User: The target is an anti-sigma factor antagonist from Bacillales.

Target sequence: MADINQIDDIVVVTLAGELDNLQANRIRSTISSSIFTGKVRGIIWDLSRLGFMDSAGIGLILGRMRDLAPYNGETFIINPSPTMEKIFNFSGLGSNIRHGSVESVIGEIGGVLYEK

Starting antibody Fv, numbered sequentially along each chain (H: for heavy, L: for light, no prefix for target residues): VH: DVQLQESGPSLVKPSQTLSLTCSVTGDSITDDIWSWIRKFPGNRLEYMGYVFDERMIKYNPSLKSRISITRDTSKNQYYLDLNSVTTEDTATYYCANGPLSYWGQGTLVTVSA VL: DIVLTQSPATLSVTPGNSVSLSCRASQSVSNKLHWYQQKSHESPRLLIKYATTLESGIPSRFSGSGSGTDFTLSINSVETEDFGMYFCQQNSGGSITFGGGTKLEIK

Structure prediction before any mutation:
């Protein structure tokens, strides 16, 4: 189950339960479209309620992070389970992990005017 | 105190499958990442891939069509299968934990007719 | 993939002198760079993790510095047990690659 909300220029993706291929493809399409408008300066992946993510889910996060790079966008992963934290650390995402609230992480994201 | 030990054949013929076992002691293999790495003659290291569980496995793209990494939690072992080997697969094969901080002693596998 | 270029390929040193080994990445790896030592007939041994953090049990004469694309492993007052191969390794961006190595040998 996945919920995508945009708060100003920040996209918050809330994942719960398990992430299947249909949801992963929808998330990929929606977020990529938003990034390419040039109006997104950050993505927050809220994993507080996520039970399981497979290797395709890791690829989803890494791919959107690469999509953000030309726009100097930031990526954060909130409250992964201890098991998922090991996998994120191994995947080079350890510095993107936060334990806390969406609101506090929004405060960390720098502002950049997305002009074309 | 985690220890890893590779085992398997030291000689494999071309076109066969190279199969290795990593035996882990000192900790359970459940809920962690377990890797295979190889070192070619000439000291080039190549990361081959890892297994976490049946749904979280990642392979080096250069090996993707030939490699399989699996585990058996009841034996506390994980495995490497490399299909259709050639002489270019001659290397020392290492198993290692996720952070690559604990390594096995390595096993030399020679692929030769 | 991210290519790690180590230099020099071979470094000759008299024990007691200090050395620095270079690793350059083809693109930024932030601090996701690690250093290993491998002596003859041994497996690799982790020395430095995350560019600067000394692994437990490693002598303090080893140190790491750098970030982004340029990294250095320093050995202060080289001892005879330090001779061997040194490799850098990165785990940034969901990939893992190793450098080609630097051989540290007695002068």
């Amino acid at each position: 189950m996945a919920d995508i909300n945009q708060i100003d220029d920040i996209v918050v993706v809330t994942l719960a339960g398990e992430l299947d291929n249909l949801q992963a493809n929808r998330i990929r399409s929606t977020i990529s479209s938003s990034i390419f408008t040039g109006k997104v300066r950050g993505i927050i992946w809220d994993l507080s309620r996520l039970g399981f993510m497979d290797s395709a889910g890791i690829g989803l996060i890494l791919g959107r992070m690469r999509d953000l790079a030309p726009y100097n966008g930031e990526t954060f992963i909130i409250n992964p389970s201890p098991t998922m934290e090991k996998i994120f650390n191994f995947s080079g995402l350890g510095s993107n992990i936060r334990h806390g609230s969406v609101e506090s992480v929004i405060g960390e994201i720098g502002g950049v005017l997305y002009e074309k | 105190d985690v220890q890893l030990q590779e085992s398997g054949p030291s000689l494999v013929k071309p076109s066969q499958t190279l199969s290795l076992t990593c035996s882990v002691t000192g900790d359970s293999i459940t809920d962690d990442i377990w890797s295979w790495i190889r070192k070619f003659p000439g000291n080039r290291l190549e990361y081959m891939g890892y297994v976490f569980d049946e749904r979280m496995i990642k392979y080096n793209p250069s090996l993707k069509s030939r490699i399989s990494i699996t585990r058996d939690t009841s034996k506390n072992q994980y495995y490497l299968d490399l299909n259709s080997v050639t002489t270019e697969d001659t290397a020392t094969y290492y198993c290692a934990n996720g952070p690559l901080s604990y390594w096995g002693q390595g096993t030399l596998v020679t692929v030769s007719a | 993939d991210i290519v790690l270029t180590q230099s020099p390929a071979t470094l000759s040193v008299t024990p007691g002198n200090s050395v620095s080994l270079s690793c350059r990445a083809s693109q930024s790896v932030s601090n996701k760079l690690h250093w290993y030592q491998q002596k003859s007939h041994e497996s690799p041994r982790l020395l430095i993790k995350y560019a600067t953090t000394l692994e437990s049990g490693i002598p303090s004469r080893f140190s790491g510095s750098g970030s982004g694309t340029d990294f250095t492993l320093s050995i202060n007052s080289v001892e005879t047990e330090d001779f061997g191969m040194y490799f850098c390794q990165q785990n940034s961006g969901g990939s893992i690659t190793f450098g080609g190595g630097t051989k540290l040998e007695i002068k």

None of these binders has been made or tested, so every structure and binding effect here is a prediction.

What does H:Pro99→Asn, in CDR-H3, do?

Advisor: This candidate underperforms the starting design in silico. H:Pro99 only grazes the target's Phe90, and with asparagine there the antibody has no reliably predicted binding position. Proline restricts the backbone, so replacing it may loosen the loop, though so light a contact explains little. The starting design stays.

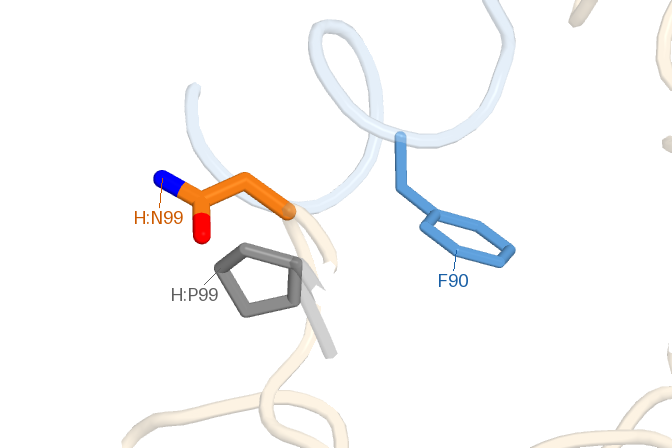
H:Pro99→Asn beside the target's Phe90, with the old side chain in gray, the new one in orange and target residues in blue. In every panel, a dashed line is a polar contact in that particular model; the text counts only contacts that most of the models share.

User: What about L:Asn91→Ser, in CDR-L3?

Advisor: The predicted effect is strongly negative. L:Asn91 hydrogen-bonds to the backbone of Phe90, and the serine version cannot be placed on the target with confidence. Serine is also polar, but it is shorter and probably cannot reach the same backbone group. The mutation is dropped.

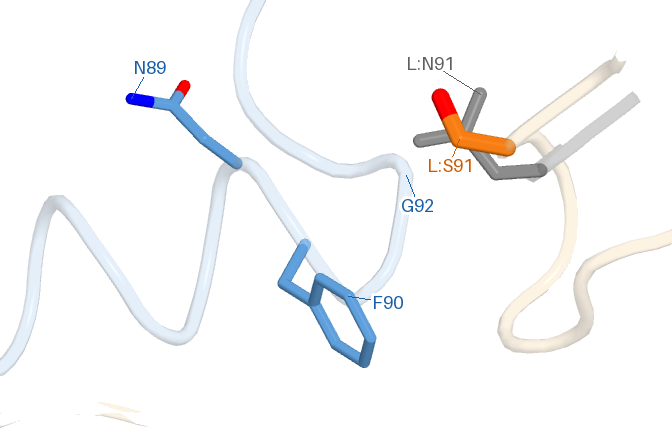
L:Asn91→Ser with the target's Asn89, Phe90 and Gly92.

User: And H:Ser101→Ala, in CDR-H3?

Advisor: It is computed to be about neutral. Neither serine nor alanine keeps a steady contact with the target, so removing the hydroxyl takes away no evident interaction. The starting design remains the best design so far.

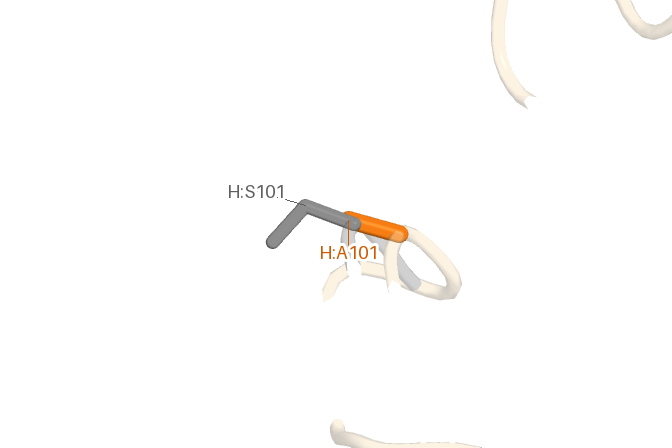
H:Ser101→Ala, with no target residue near enough to draw.

User: How does H:Arg55→Leu fare together with L:Ile96→Trp?

Advisor: The pair underperforms badly in silico and is discarded. H:Arg55, in CDR-H2, lies against the target's Phe52, while L:Ile96, in CDR-L3, rests on Phe90. After the mutations, no dependable binding arrangement emerges. Leucine gives up arginine's reach and charge, and tryptophan may be too bulky beside Phe90, but either or both could be responsible.

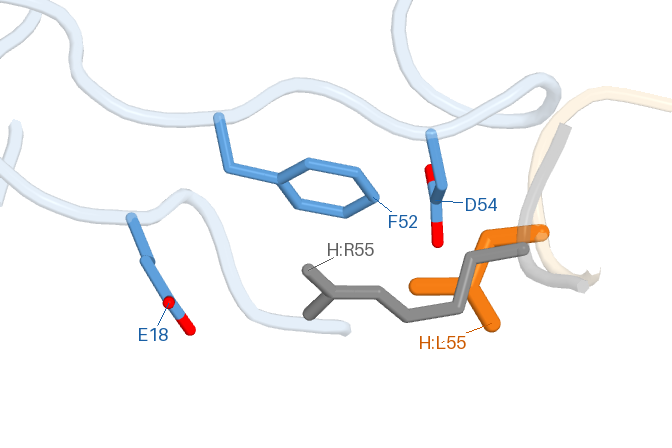
H:Arg55→Leu near the target's Glu18, Phe52 and Asp54, with the candidate overlaid on the earlier design's pose.

User: What happens with H:Pro99→Asn plus L:Lys32→Asn, in CDR-L1?

Advisor: The predicted effect is positive, and this candidate becomes the best design so far, with both mutations carried forward. H:Asn99 gives up proline's faint touch on Phe90. L:Asn32 sits against Gly92, in a target loop, as the lysine did.

Since H:Pro99→Asn alone is computed to be unfavorable, the light-chain mutation is the likelier source of the gain, though the two may depend on each other. A short, neutral amide plausibly suits the exposed backbone of a glycine better than a long, charged side chain does.

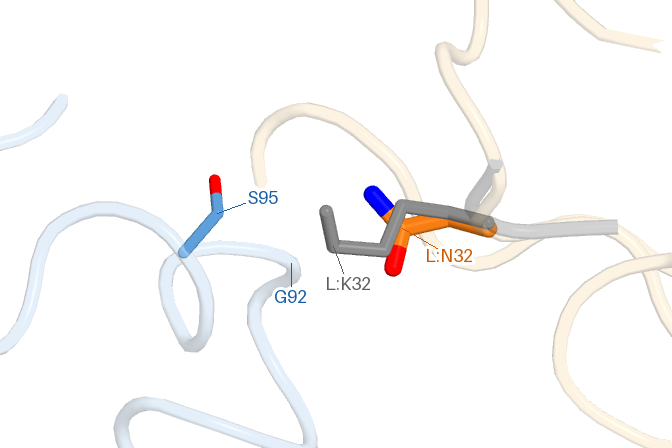
L:Lys32→Asn with the target's Gly92 and Ser95.

User: What does H:Tyr50→Ile, in CDR-H2, do to that design?

Advisor: It is computed to be highly unfavorable and is not kept. H:Tyr50 is one of the side chains surrounding Phe90, and with isoleucine the placement of the antibody becomes uncertain. Isoleucine is hydrophobic too, which suggests that the position needs the reach and flat face of an aromatic ring.

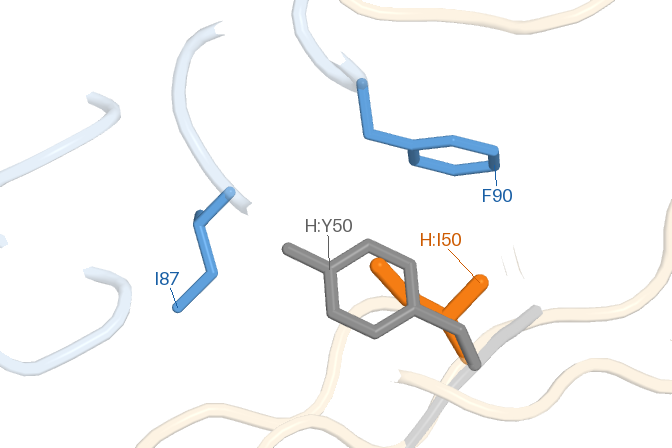
H:Tyr50→Ile near the target's Ile87 and Phe90, with the candidate overlaid on the earlier design's pose.

User: How does H:Ser101→Ala fare in this background?

Advisor: Here it outperforms the best design so far in silico and is carried forward. Again, neither residue has a lasting contact with the target, so the contacts do not explain the gain. The same mutation is neutral in the starting design, so any benefit may depend on its surroundings, perhaps the nearby H:Asn99.

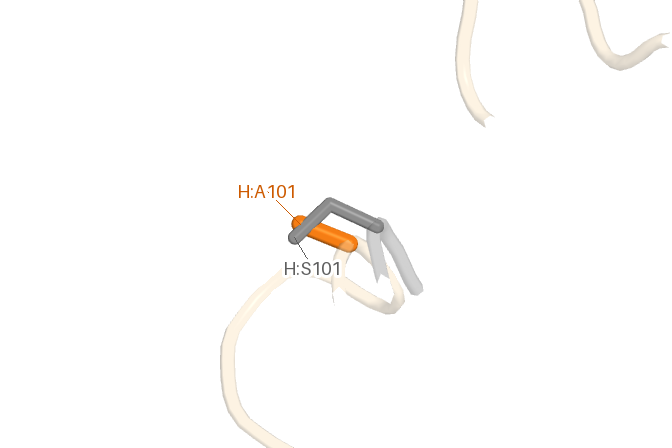
H:Ser101→Ala, with no target residue within drawing range.

User: What about H:Ser35→Glu, in CDR-H1?

Advisor: This has a large negative predicted effect, so serine stays. H:Ser35 just brushes Phe90, whereas glutamate presses against it. Elsewhere, H:Leu100 loses its packing on Phe90, and the backbone of H:Ile57 loses its hydrogen bond to Ser55. A larger, charged side chain probably crowds the hydrophobic pocket around Phe90, and burying a carboxylate is costly. Closer contact does not help if the chemistry is mismatched.

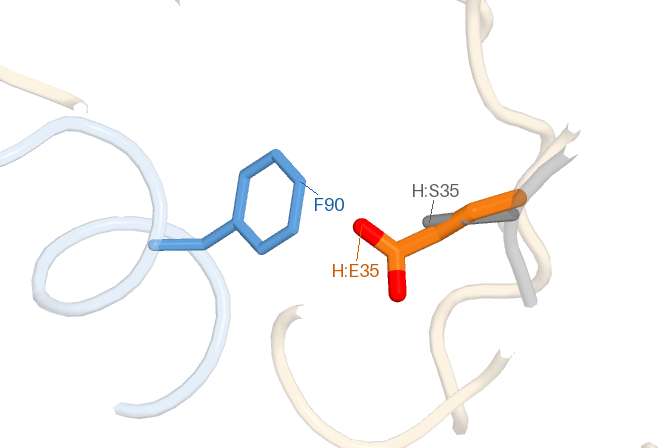
H:Ser35→Glu beside the target's Phe90.

User: What comes of H:Ile57→Thr, in CDR-H2, combined with L:Asn32→Lys?

Advisor: The combination is computed to be very unfavorable, and neither mutation is kept. H:Ile57 bonds to Ser55 through its backbone, but threonine hardly meets that residue. L:Lys32 keeps the asparagine's packing and hydrogen bond at Gly92 and adds a bond to the target's Ser95.

However, CDR-L3 loses the hydrogen bonds from L:Asn91 to the Asn89 backbone and from L:Gly94 to Ser91. The added bond apparently cannot offset these losses, though the blame cannot be assigned to one mutation.

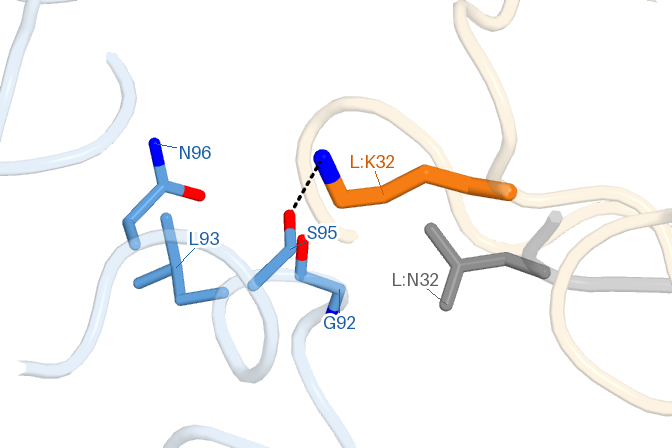
L:Asn32→Lys with the target's Gly92, Leu93, Ser95 and Asn96.

User: And L:Gly93→Asp, in CDR-L3?

Advisor: In silico, it performs about level with the best design so far, which stays. L:Gly93 only skims Leu62 and Ser91, while aspartate reaches Arg66 and forms a salt bridge. H:Asp31 also gains a hydrogen bond to Thr83 and a salt bridge with Lys86. These additions bring no clear predicted benefit, possibly because charged groups must shed water in order to pair.

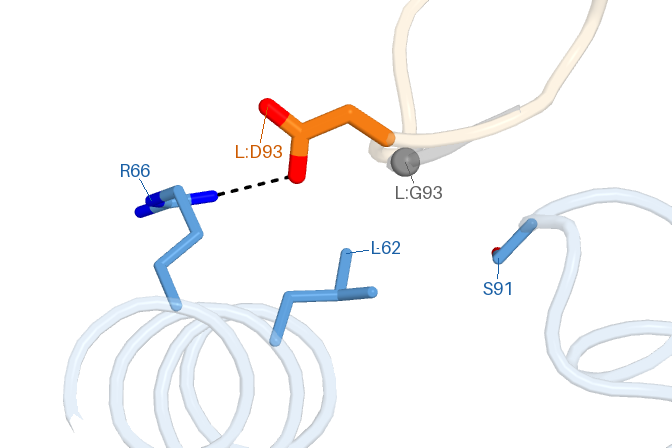
L:Gly93→Asp with the target's Leu62, Arg66 and Ser91.

User: How about H:Asp31→Ser, in CDR-H1, with L:Gly94→Gln, in CDR-L3?

Advisor: This candidate underperforms by a wide margin in silico and is set aside. H:Ser31 keeps the backbone hydrogen bond to Lys86, although it lacks aspartate's charge. L:Gln94 leans on Leu62 but loses the backbone-to-backbone bond that glycine makes with Ser91, and the H:Ile57 bond to Ser55 disappears too. A side chain at L:94 may push the loop off the target, but this pair does not isolate that effect.

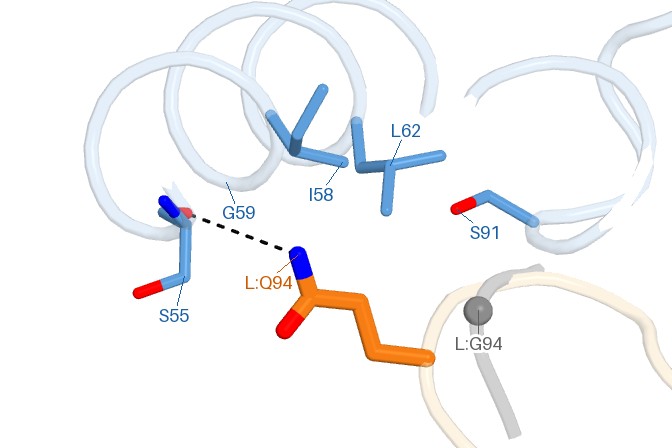
L:Gly94→Gln with the target's Ser55, Ile58, Leu62 and Ser91.

User: What does L:Gly93→Met do?

Advisor: The mutation is computed to be favorable, and it joins the best design so far. Where glycine makes only glancing contact, methionine packs against Leu62 and Met65 on a target helix, and its backbone hydrogen-bonds to the backbone of Ser91. A flexible, nonpolar side chain seems well suited to this hydrophobic patch.

H:Asp31 again gains its bond to Thr83 and salt bridge with Lys86. Those also appear in the neutral L:Asp93 candidate, so the new contacts at L:93 are the more likely explanation.

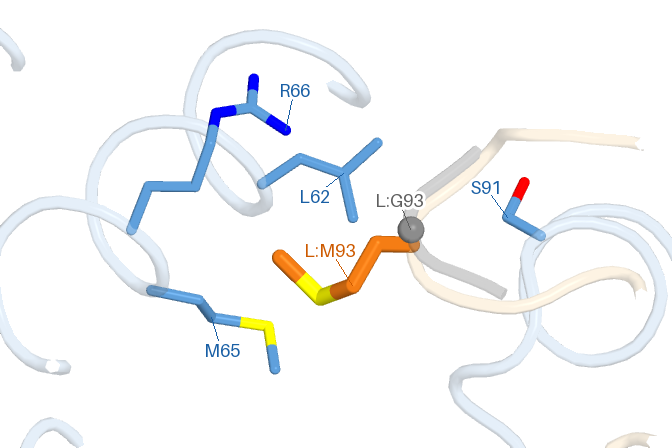
L:Gly93→Met with the target's Leu62, Met65, Arg66 and Ser91.

User: And L:Gly94→Leu, at the neighboring position?

Advisor: Here the predicted effect is sharply negative, and glycine stays. Leucine forfeits the backbone bond with Ser91 and scarcely reaches Leu62. H:Leu100 also comes off Phe90, and L:Asn91 loses its bond to the Asn89 backbone. Polar glutamine and nonpolar leucine both lose the Ser91 bond, which suggests that the loop needs glycine's small size or backbone freedom to approach so closely.

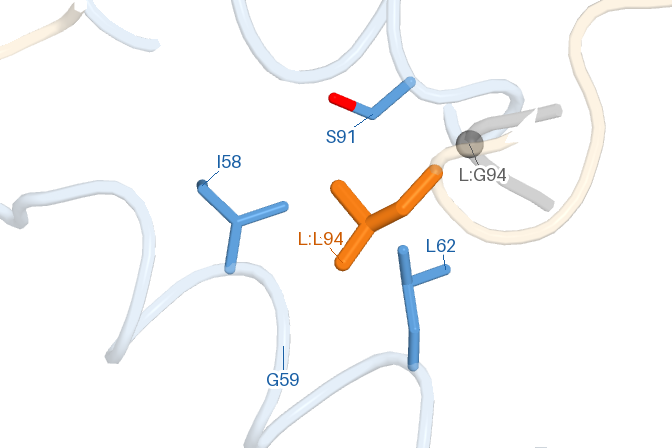
L:Gly94→Leu with the target's Ile58, Gly59, Leu62 and Ser91.

User: What about L:Tyr50→Gln, in CDR-L2?

Advisor: The predicted effect is negligible, so the design is unchanged. L:Tyr50 has only a marginal contact with Asn89, and glutamine has no persistent contact at all. This ring seems to contribute little, unlike that of H:Tyr50 beside Phe90.

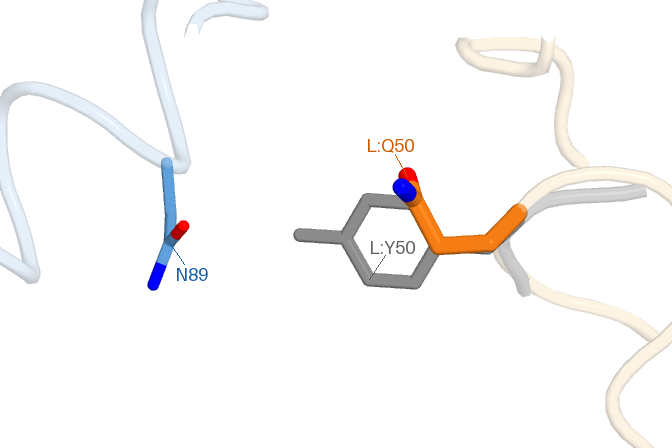
L:Tyr50→Gln near the target's Asn89.

User: How do H:Asp31→Trp and H:Ile33→Met, both in CDR-H1, fare together?

Advisor: They are computed to be strongly unfavorable and are not carried forward. Tryptophan retains the backbone hydrogen bond to Lys86 but loses aspartate's salt bridge with it and the bond to Thr83. Methionine still covers Ile87 and Phe90, as isoleucine does, and also reaches Lys86. Losing the polar contacts is a plausible cause, but exchanging a branched side chain for a flexible one could also matter.

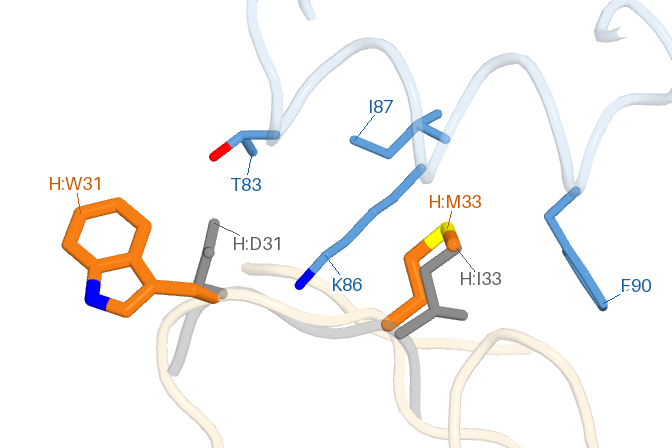
H:Asp31→Trp and H:Ile33→Met with the target's Thr83, Lys86, Ile87 and Phe90.

User: What is the effect of H:Met56→Phe, in CDR-H2?

Advisor: It underperforms in silico, so methionine stays. H:Met56 nestles among the target's Phe52, Asp54, Ser55, Ile58 and Ile87. Phenylalanine keeps Asp54, Ser55 and Ile87 but trades Phe52 and Ile58 for Met53 and Met84, and neighboring H:Arg55 loses its salt bridge with Glu18. The rigid ring probably sits differently and shifts the loop, whereas methionine can bend to fit.

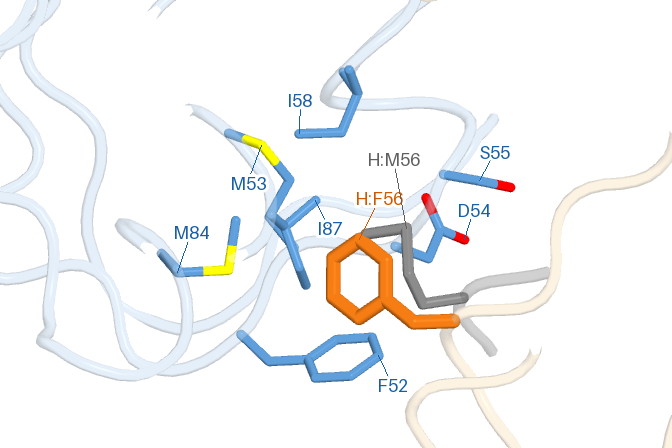
H:Met56→Phe with the target's Phe52, Met53, Asp54, Ser55, Ile58, Met84 and Ile87.

User: And L:Tyr50→Lys?

Advisor: This is computed to be roughly neutral and is not adopted. Lysine, like tyrosine, only brushes Asn89. Aromatic, neutral polar and positively charged side chains all fare similarly here, as expected of a position at the rim of the interface.

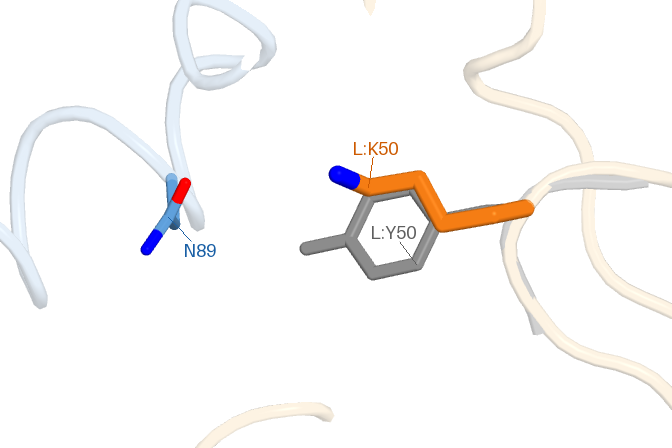
L:Tyr50→Lys near the target's Asn89.

User: Which design is best overall?

Advisor: It is the one carrying H:Pro99→Asn, H:Ser101→Ala, L:Lys32→Asn and L:Gly93→Met. It far outperforms the starting design in silico, and its interface is predicted with confidence.

Its sequence is: VH: DVQLQESGPSLVKPSQTLSLTCSVTGDSITDDIWSWIRKFPGNRLEYMGYVFDERMIKYNPSLKSRISITRDTSKNQYYLDLNSVTTEDTATYYCANGNLAYWGQGTLVTVSA VL: DIVLTQSPATLSVTPGNSVSLSCRASQSVSNNLHWYQQKSHESPRLLIKYATTLESGIPSRFSGSGSGTDFTLSINSVETEDFGMYFCQQNSMGSITFGGGTKLEIK

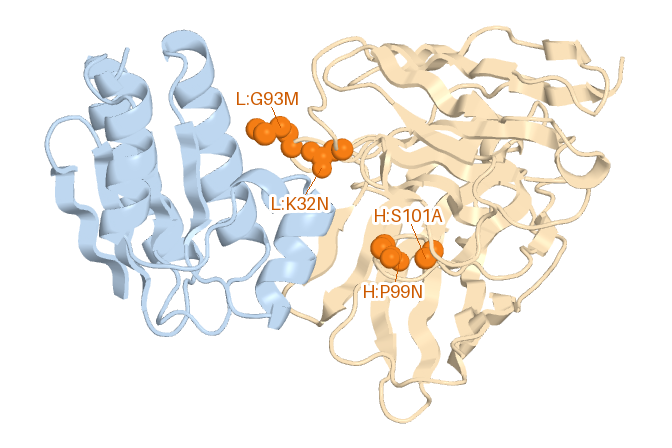
The whole final complex, with the target in pale blue, the binder in pale orange and the side chains that differ from the start as orange spheres.

User: What does this target want from a binder?

Advisor: The predictions favor an aromatic and hydrophobic pocket around the target's Phe90, formed by H:Ile33, H:Tyr47, H:Tyr50, H:Leu100 and L:Ile96, with a small, uncharged residue at H:35. Beside it, H:Phe52 covers Thr83 and Ile87, and a flexible methionine at H:56 fits between the target's Phe52, Ile58 and Ile87.

They also favor hydrogen bonds to the target backbone from Asn89 to Gly92, supplied by asparagines at L:32 and L:91 and by the backbone at L:93 and L:94. Glycine suits L:94, while methionine at L:93 covers Leu62 and Met65. The modelled interface also pairs H:Asp31 with Lys86 and H:Arg55 with Glu18, and bonds the H:Ile57 backbone to Ser55, although none of these positions is mutated alone. L:50 appears tolerant.

The predictions argue against burying a charge beside Phe90, replacing the H:Tyr50 ring with isoleucine, shortening L:Asn91, putting a rigid ring at H:56 or adding bulk at L:94.